Side-chain replacements in a nanobody against the protease Prp

The target was the ribosomal processing cysteine protease Prp from Lactobacillales: MIKVQFKENQDKHFVSMEISGHAMAGDYGEDVVCAGVSALSIALVNNLERMAGIQALVESDPEAGYLYVELPRELTAEQRALVDILFEQCQLALKEDIASNYPDYVQYVQG

The starting binder was a nanobody, numbered sequentially along its chain: EVQLVESGGGVVQPGGSLRLSCVASRIPFRLALMAWYRQTPGNQRDWLATIRALGSTSYADSVKGRFTVSRDNAKNTVYLQMNSLRPEDTALYYCRDEIYDYWGQGTLVTVSS

Structure prediction before any mutation:
Amino acid sequence: MIKVQFKENQDKHFVSMEISGHAMAGDYGEDVVCAGVSALSIALVNNLERMAGIQALVESDPEAGYLYVELPRELTAEQRALVDILFEQCQLALKEDIASNYPDYVQYVQG
Amino acid sequence: EVQLVESGGGVVQPGGSLRLSCVASRIPFRLALMAWYRQTPGNQRDWLATIRALGSTSYADSVKGRFTVSRDNAKNTVYLQMNSLRPEDTALYYCRDEIYDYWGQGTLVTVSS
Repeated sequence: MIKVQFKENQDKHFVSMEISGHAMAGDYGEDVVCAGVSALSIALVNNLERMAGIQALVESDPEAGYLYVELPRELTAEQRALVDILFEQCQLALKEDIASNYPDYVQYVQG
Repeated sequence: EVQLVESGGGVVQPGGSLRLSCVASRIPFRLALMAWYRQTPGNQRDWLATIRALGSTSYADSVKGRFTVSRDNAKNTVYLQMNSLRPEDTALYYCRDEIYDYWGQGTLVTVSS
């Protein structure tokens, strides 16, 4: 079971995204869903750099199917605007487009 | 030059409804992270609801299920629909741009029998 969680601060700005539990041993449907989750999460990390010019703290363990992305504590207002949109689009894709369609494989965890 | 102008406040009986509006000028409203707060005399402003650029919303537990935030990007306007109003909802209501920290002047809501 893949678990996806986003965290926000008190001002409702995004802080982090955490993905766990997409082990490679499993049925065929799990492998296809894992690939989709991976593509969306890798795109988020890369687009944080491409569009906002920020390097997030990234912790990963491919063997455990783990990815953690944390934003810098201090961002300019322009960076915050871009980052909040980039995180929101990724959150909506993971929650509405993947987890809701594949509930046997992905659980969206309320933050 | 930036202005956030709230309207729609008034006096309503318990159980009633009101819809507040906040018209924004001279901000990139399509990209804005907009929020509603309220304040009673002598207290800090309490967060109520937030609406993100792509339409995602979040609510304080005290108003969840009763209040609904929405936005109309064509009119540069954010709304707060308030249903099942209670006397403790009596407050001055503000909208805020959460990224650039702009505030409106507020609109008064009074809930009394």

All structures and effects on binding described here came from computation, not experiment.

Carrying arginine 52 to aspartate, in CDR2, the binder was predicted to attach far less firmly. The arginine had formed a salt bridge with target Glu8, hydrogen-bonded to the Lys12 backbone and lain against Phe14 and Glu88. The mutant could not be placed reliably, probably because a short, negative side chain suited neither the reach nor the charge of this site.

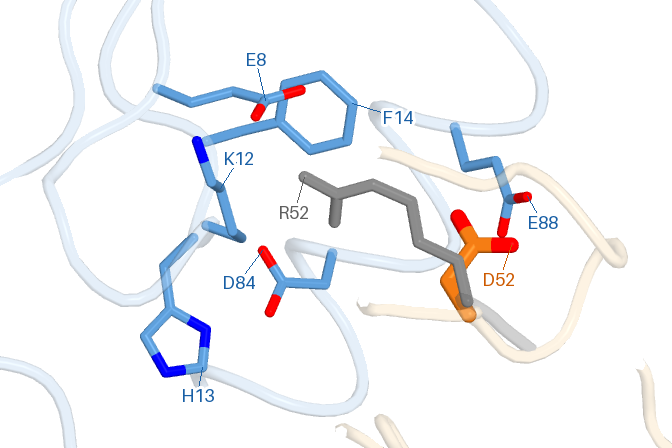
Arginine 52 (old side chain, gray) to aspartate (new, orange), overlaid on the earlier pose, with target Glu8, Lys12, Phe14 and Glu88 in blue. The close-ups each come from a single predicted structure, whose polar contacts are dashed; the text counts only contacts that most of the models share.

Changing leucine 54 to phenylalanine in CDR2 greatly weakened predicted binding. The leucine had nestled against Glu88, Gln89 and Leu92 on a target helix, its backbone hydrogen-bonded to Glu88. No dependable complex emerged, suggesting that a rigid ring fitted this patch poorly.

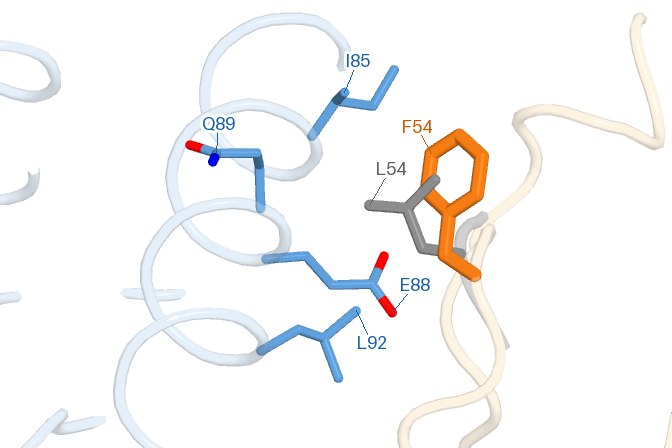
Leucine 54 to phenylalanine, beside target Glu88, Gln89 and Leu92.

With leucine 33 to tyrosine in CDR1 and serine 58 to glutamate in CDR2, the modelled interaction was disfavoured. Both original residues had only grazed the target. The tyrosine gained a hydrogen bond to the target's Lys12 backbone and rested on Lys12, His13 and Asp84, but the glutamate lay near target Glu8. Repulsion may have outweighed the added contacts, though the replacements were not separated.

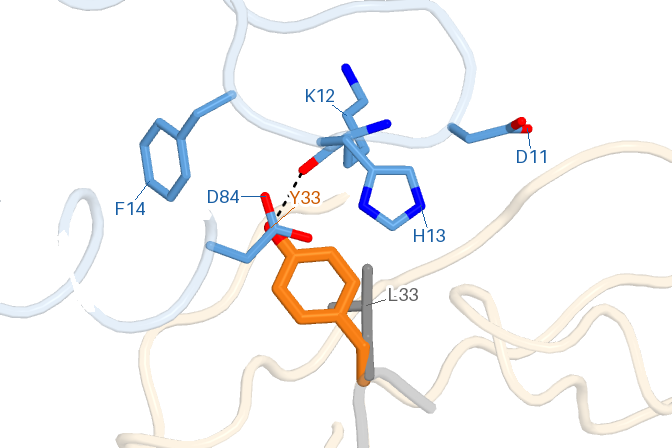
Leucine 33 to tyrosine, near target Lys12, His13 and Asp84.

With alanine 32 to tyrosine in CDR1 and serine 58 to arginine, the binder was expected to attach more firmly. Position 32 made no consistent contact before or after. Arg58 formed a salt bridge with target Glu8, although it also approached the positive Lys12. The bridge was a plausible source of the gain, but an indirect effect of the tyrosine remained possible. This mutant became the working design.

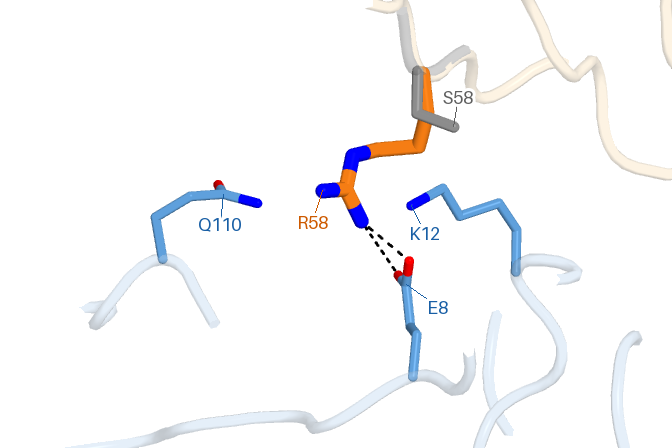
Serine 58 to arginine, near target Glu8 and Lys12.

Leucine 33 to glutamate, together with serine 56 to histidine in CDR2, sharply weakened predicted binding and left the pose uncertain. Ser56 had hydrogen-bonded to target Glu88 through both backbone and side chain, an arrangement that a ring might disturb. The new glutamate also brought negative charge toward target Asp11 and Asp84, so either replacement could have been responsible.

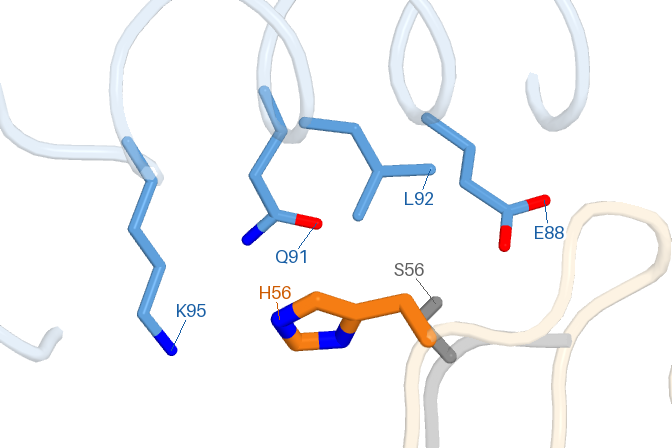
Serine 56 to histidine, beside target Glu88, Gln91 and Leu92.

In the mutant combining leucine 31 to valine, in CDR1, with serine 56 to tyrosine, the computed interaction was strongly disfavoured. No reliable pose was found. Valine may have fallen short of target Ile85, which the leucine had touched, while tyrosine would hold its hydroxyl much farther out than the serine that bonded to target Glu88.

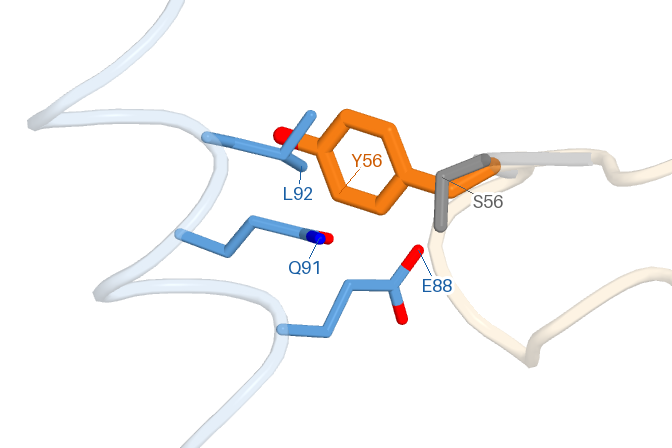
Serine 56 to tyrosine, overlaid on the earlier pose near target Glu88 and Leu92.

Carrying arginine 96 to asparagine in CDR3, the binder was predicted to hold less firmly. The salt bridge to target Asp11 disappeared, and the shorter, neutral asparagine found no lasting partner. Elsewhere, binder Ser56 lost its packing against Glu88 and Arg58 no longer lay near Lys12. The missing bridge offered the simplest explanation.

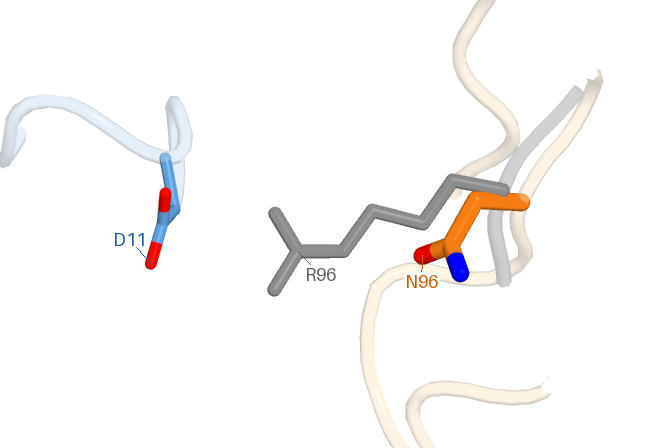
Arginine 96 to asparagine, near target Asp11.

Pairing leucine 54 to phenylalanine with arginine 58 to lysine greatly weakened modelled binding, leaving no trustworthy pose. Lysine kept the charge that had paired with target Glu8. Since the phenylalanine alone had been so damaging in the starting design, little could be learned about the lysine.

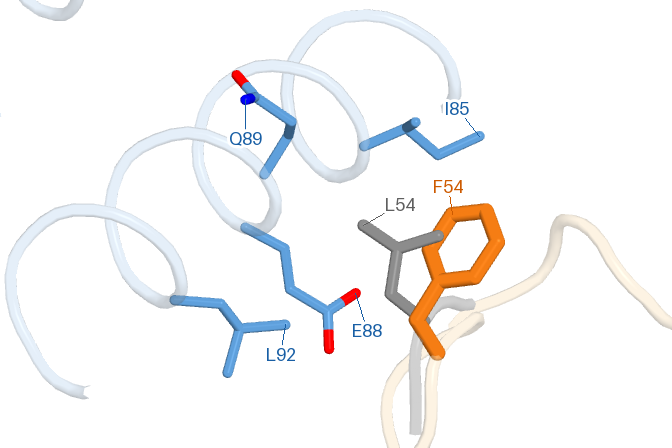
Leucine 54 to phenylalanine in the double mutant, with target Glu88, Gln89 and Leu92.

With leucine 54 to phenylalanine alone in the working design, interaction was again predicted to be strongly disfavoured, and the pose was unresolved. Keeping Arg58 and its bridge to target Glu8 evidently could not compensate for altering the fit against the helix.

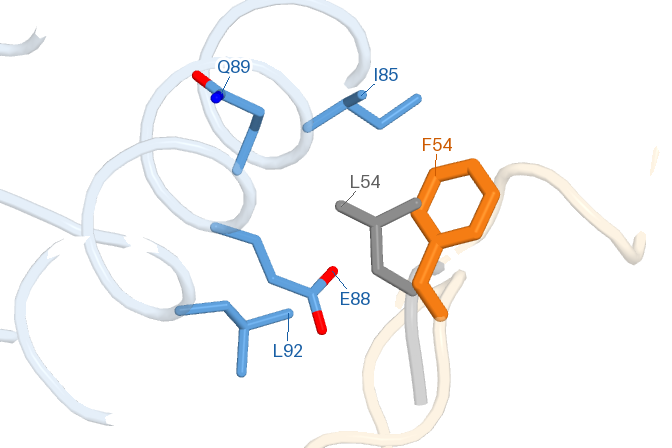
Leucine 54 to phenylalanine, with target Ile85, Glu88, Gln89 and Leu92.

Bearing isoleucine 99 to phenylalanine in CDR3, the binder was expected to attach less firmly. The isoleucine had rested on target Ala77, Arg80 and Ala81, with a backbone hydrogen bond to Arg80. The ring reached His13 and Asp84 but gave up Ala77 and that bond, apparently a poor exchange. Binder Arg58 also ceased to lie near target Lys12.

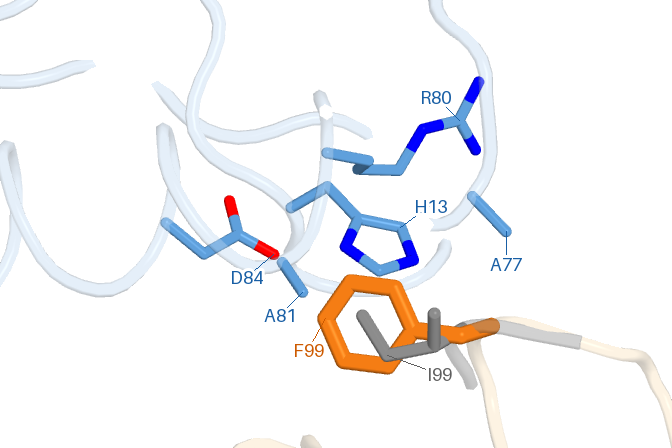
Isoleucine 99 to phenylalanine, among target His13, Ala77, Arg80, Ala81 and Asp84.

Changing isoleucine 99 to methionine weakened predicted binding. Methionine touched target His13, Arg80 and Ala81 but, like phenylalanine, lost Ala77 and the backbone hydrogen bond. The shared result suggested that a compact, branched side chain sat better on this helix than a longer one.

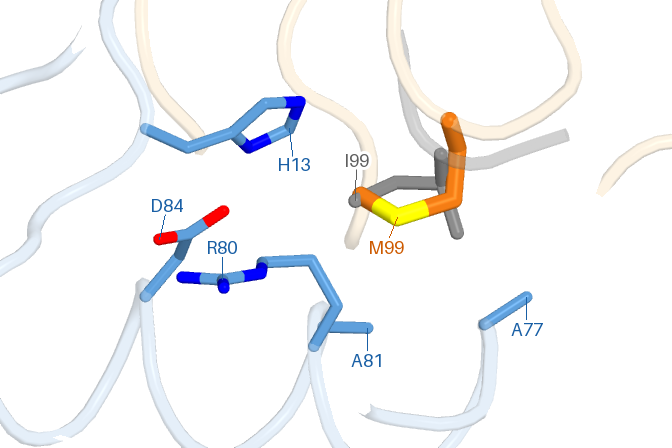
Isoleucine 99 to methionine, among target His13, Ala77, Arg80 and Ala81.

With leucine 33 to glycine and arginine 52 to valine, the modelled interaction was heavily disfavoured and no credible pose remained. Valine could supply neither the salt bridge to target Glu8 nor the side-chain hydrogen bond to Lys12. That seemed the likelier cause, given how lightly Leu33 had touched the target, although glycine might also have loosened CDR1.

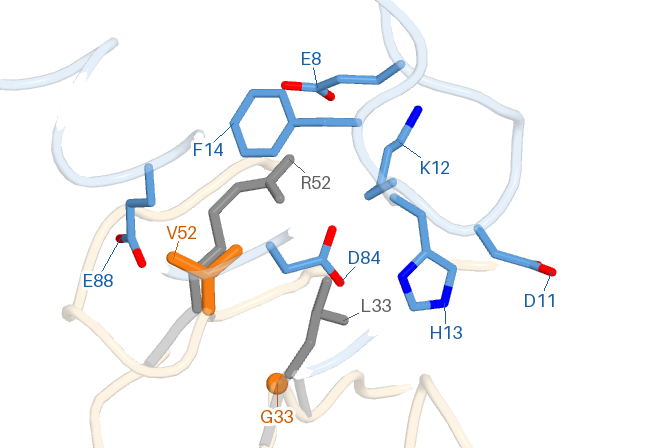
Arginine 52 to valine and leucine 33 to glycine, overlaid on the earlier pose near target Glu8, Asp11, Lys12 and Phe14.

Carrying leucine 54 to threonine and arginine 96 to glycine, the binder was predicted to attach much less firmly and could not be positioned with confidence. The smaller, polar threonine probably covered target Leu92 poorly, and glycine had no side chain to pair with target Asp11. Their separate costs were unknown.

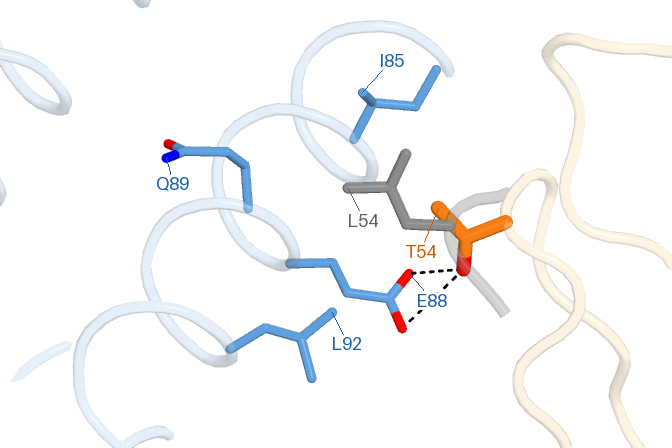
Leucine 54 to threonine, beside target Glu88, Gln89 and Leu92.

Arginine 52 to glutamate, combined with tyrosine 100 to phenylalanine in CDR3, severely weakened computed binding and gave no settled pose. Tyr100, which had lain against target Ala77, lost only its hydroxyl. The charge reversal near target Glu8 and Glu88 was more suspect, echoing the result with aspartate.

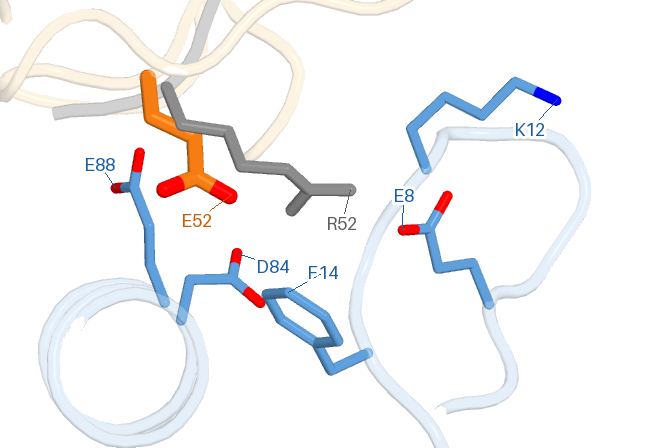
Arginine 52 to glutamate, overlaid on the earlier pose near target Glu8, Phe14 and Glu88.

With glycine 55 to lysine in CDR2 and tyrosine 100 to asparagine, interaction was predicted to be favoured. Position 55 kept its backbone hydrogen bond to target Glu88, Asn100 only brushed Ala77, and binder Ser56 lost its packing on Glu88. These contacts did not explain the gain, although extra positive charge near an acidic residue may have helped. Both replacements entered the working design.

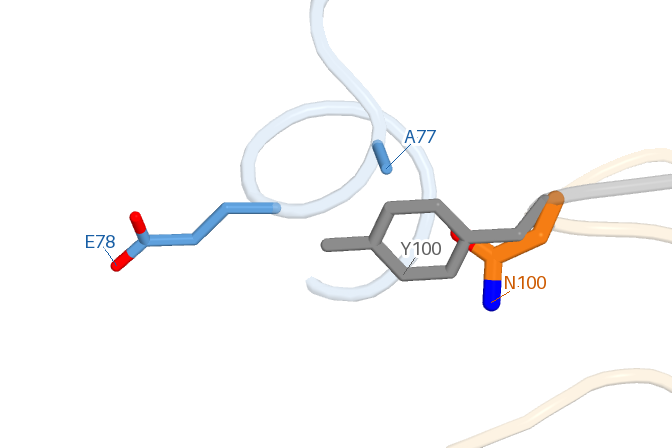
Tyrosine 100 to asparagine, near target Ala77 and Glu78.

With alanine 53 to serine in CDR2 and lysine 55 back to glycine, the binder was expected to hold less firmly. Both positions retained backbone hydrogen bonds to target Glu88, but the polar serine lost the alanine's contact with Ile85. Either that loss or removal of the lysine's charge could have accounted for the decline.

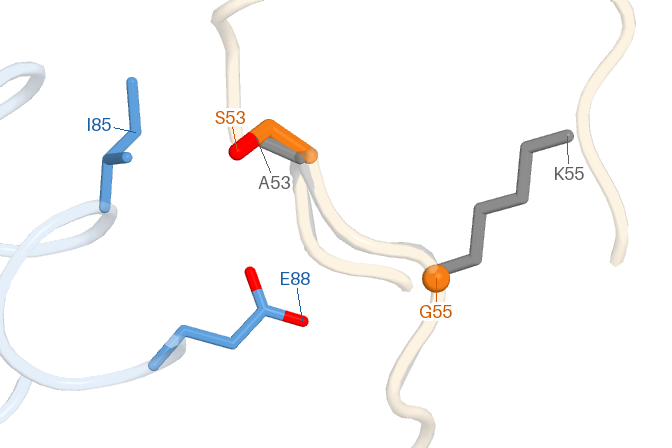
Alanine 53 to serine and lysine 55 to glycine, beside target Ile85 and Glu88.

Changing leucine 33 to glutamine strengthened predicted binding. Where leucine had merely skimmed the surface, glutamine hydrogen-bonded to the backbone of target Asp11 and rested against His13. Its flexible, neutral amide appeared well suited to this polar loop, and the replacement was kept.

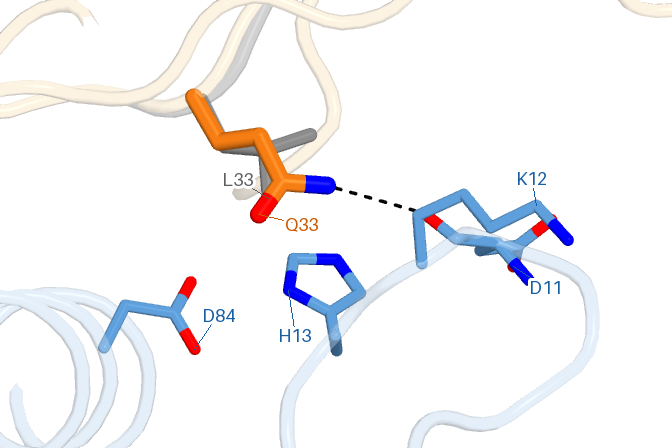
Leucine 33 to glutamine, near target Asp11, Lys12 and His13.

This mutant was the best design overall, with a confidently modelled interface and far stronger predicted binding than the start. It carried Tyr32, Gln33, Lys55, Arg58 and Asn100: EVQLVESGGGVVQPGGSLRLSCVASRIPFRLYQMAWYRQTPGNQRDWLATIRALKSTRYADSVKGRFTVSRDNAKNTVYLQMNSLRPEDTALYYCRDEINDYWGQGTLVTVSS

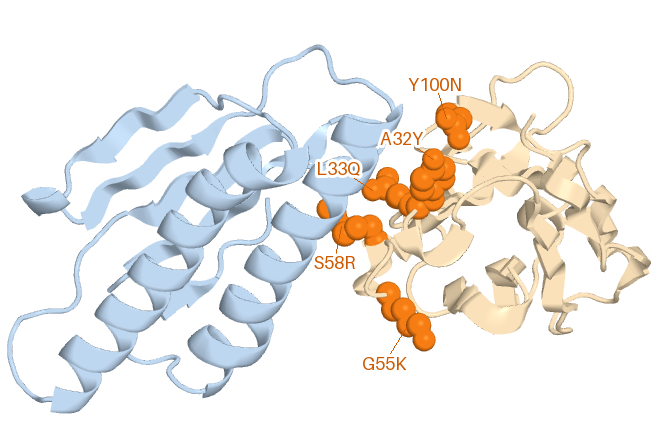
The final complex, with the target pale blue, the binder pale orange and side chains that differ from the start as orange spheres.

The predictions favoured a binder that met the target's Glu8 and Asp11 with long, positive side chains: arginines at 52 and 58 for the former and at 96 for the latter. Neutral glutamine at 33 suited the neighbouring target loop, where framework Trp47 and CDR2 Thr50 lay against Lys12.

On the target helix, the models favoured modest hydrophobic side chains: binder Leu31 and Ala53 against Ile85, Leu54 against Leu92, and Ile99 against Ala77 and Ala81. Target Glu88 was held by the backbone of binder residues 53 to 56 and the small hydroxyl side chain of Ser56. Tyr32, which touched target Ala81 in the final complex, Lys55 and Asn100 were never tested singly.

The clearest things to avoid, by these predictions, were losing Arg52 or Arg96 and putting phenylalanine at 54 or longer side chains at 99. Rings at 56 and acidic residues at 33 or 58 also fared poorly, though only in double mutants.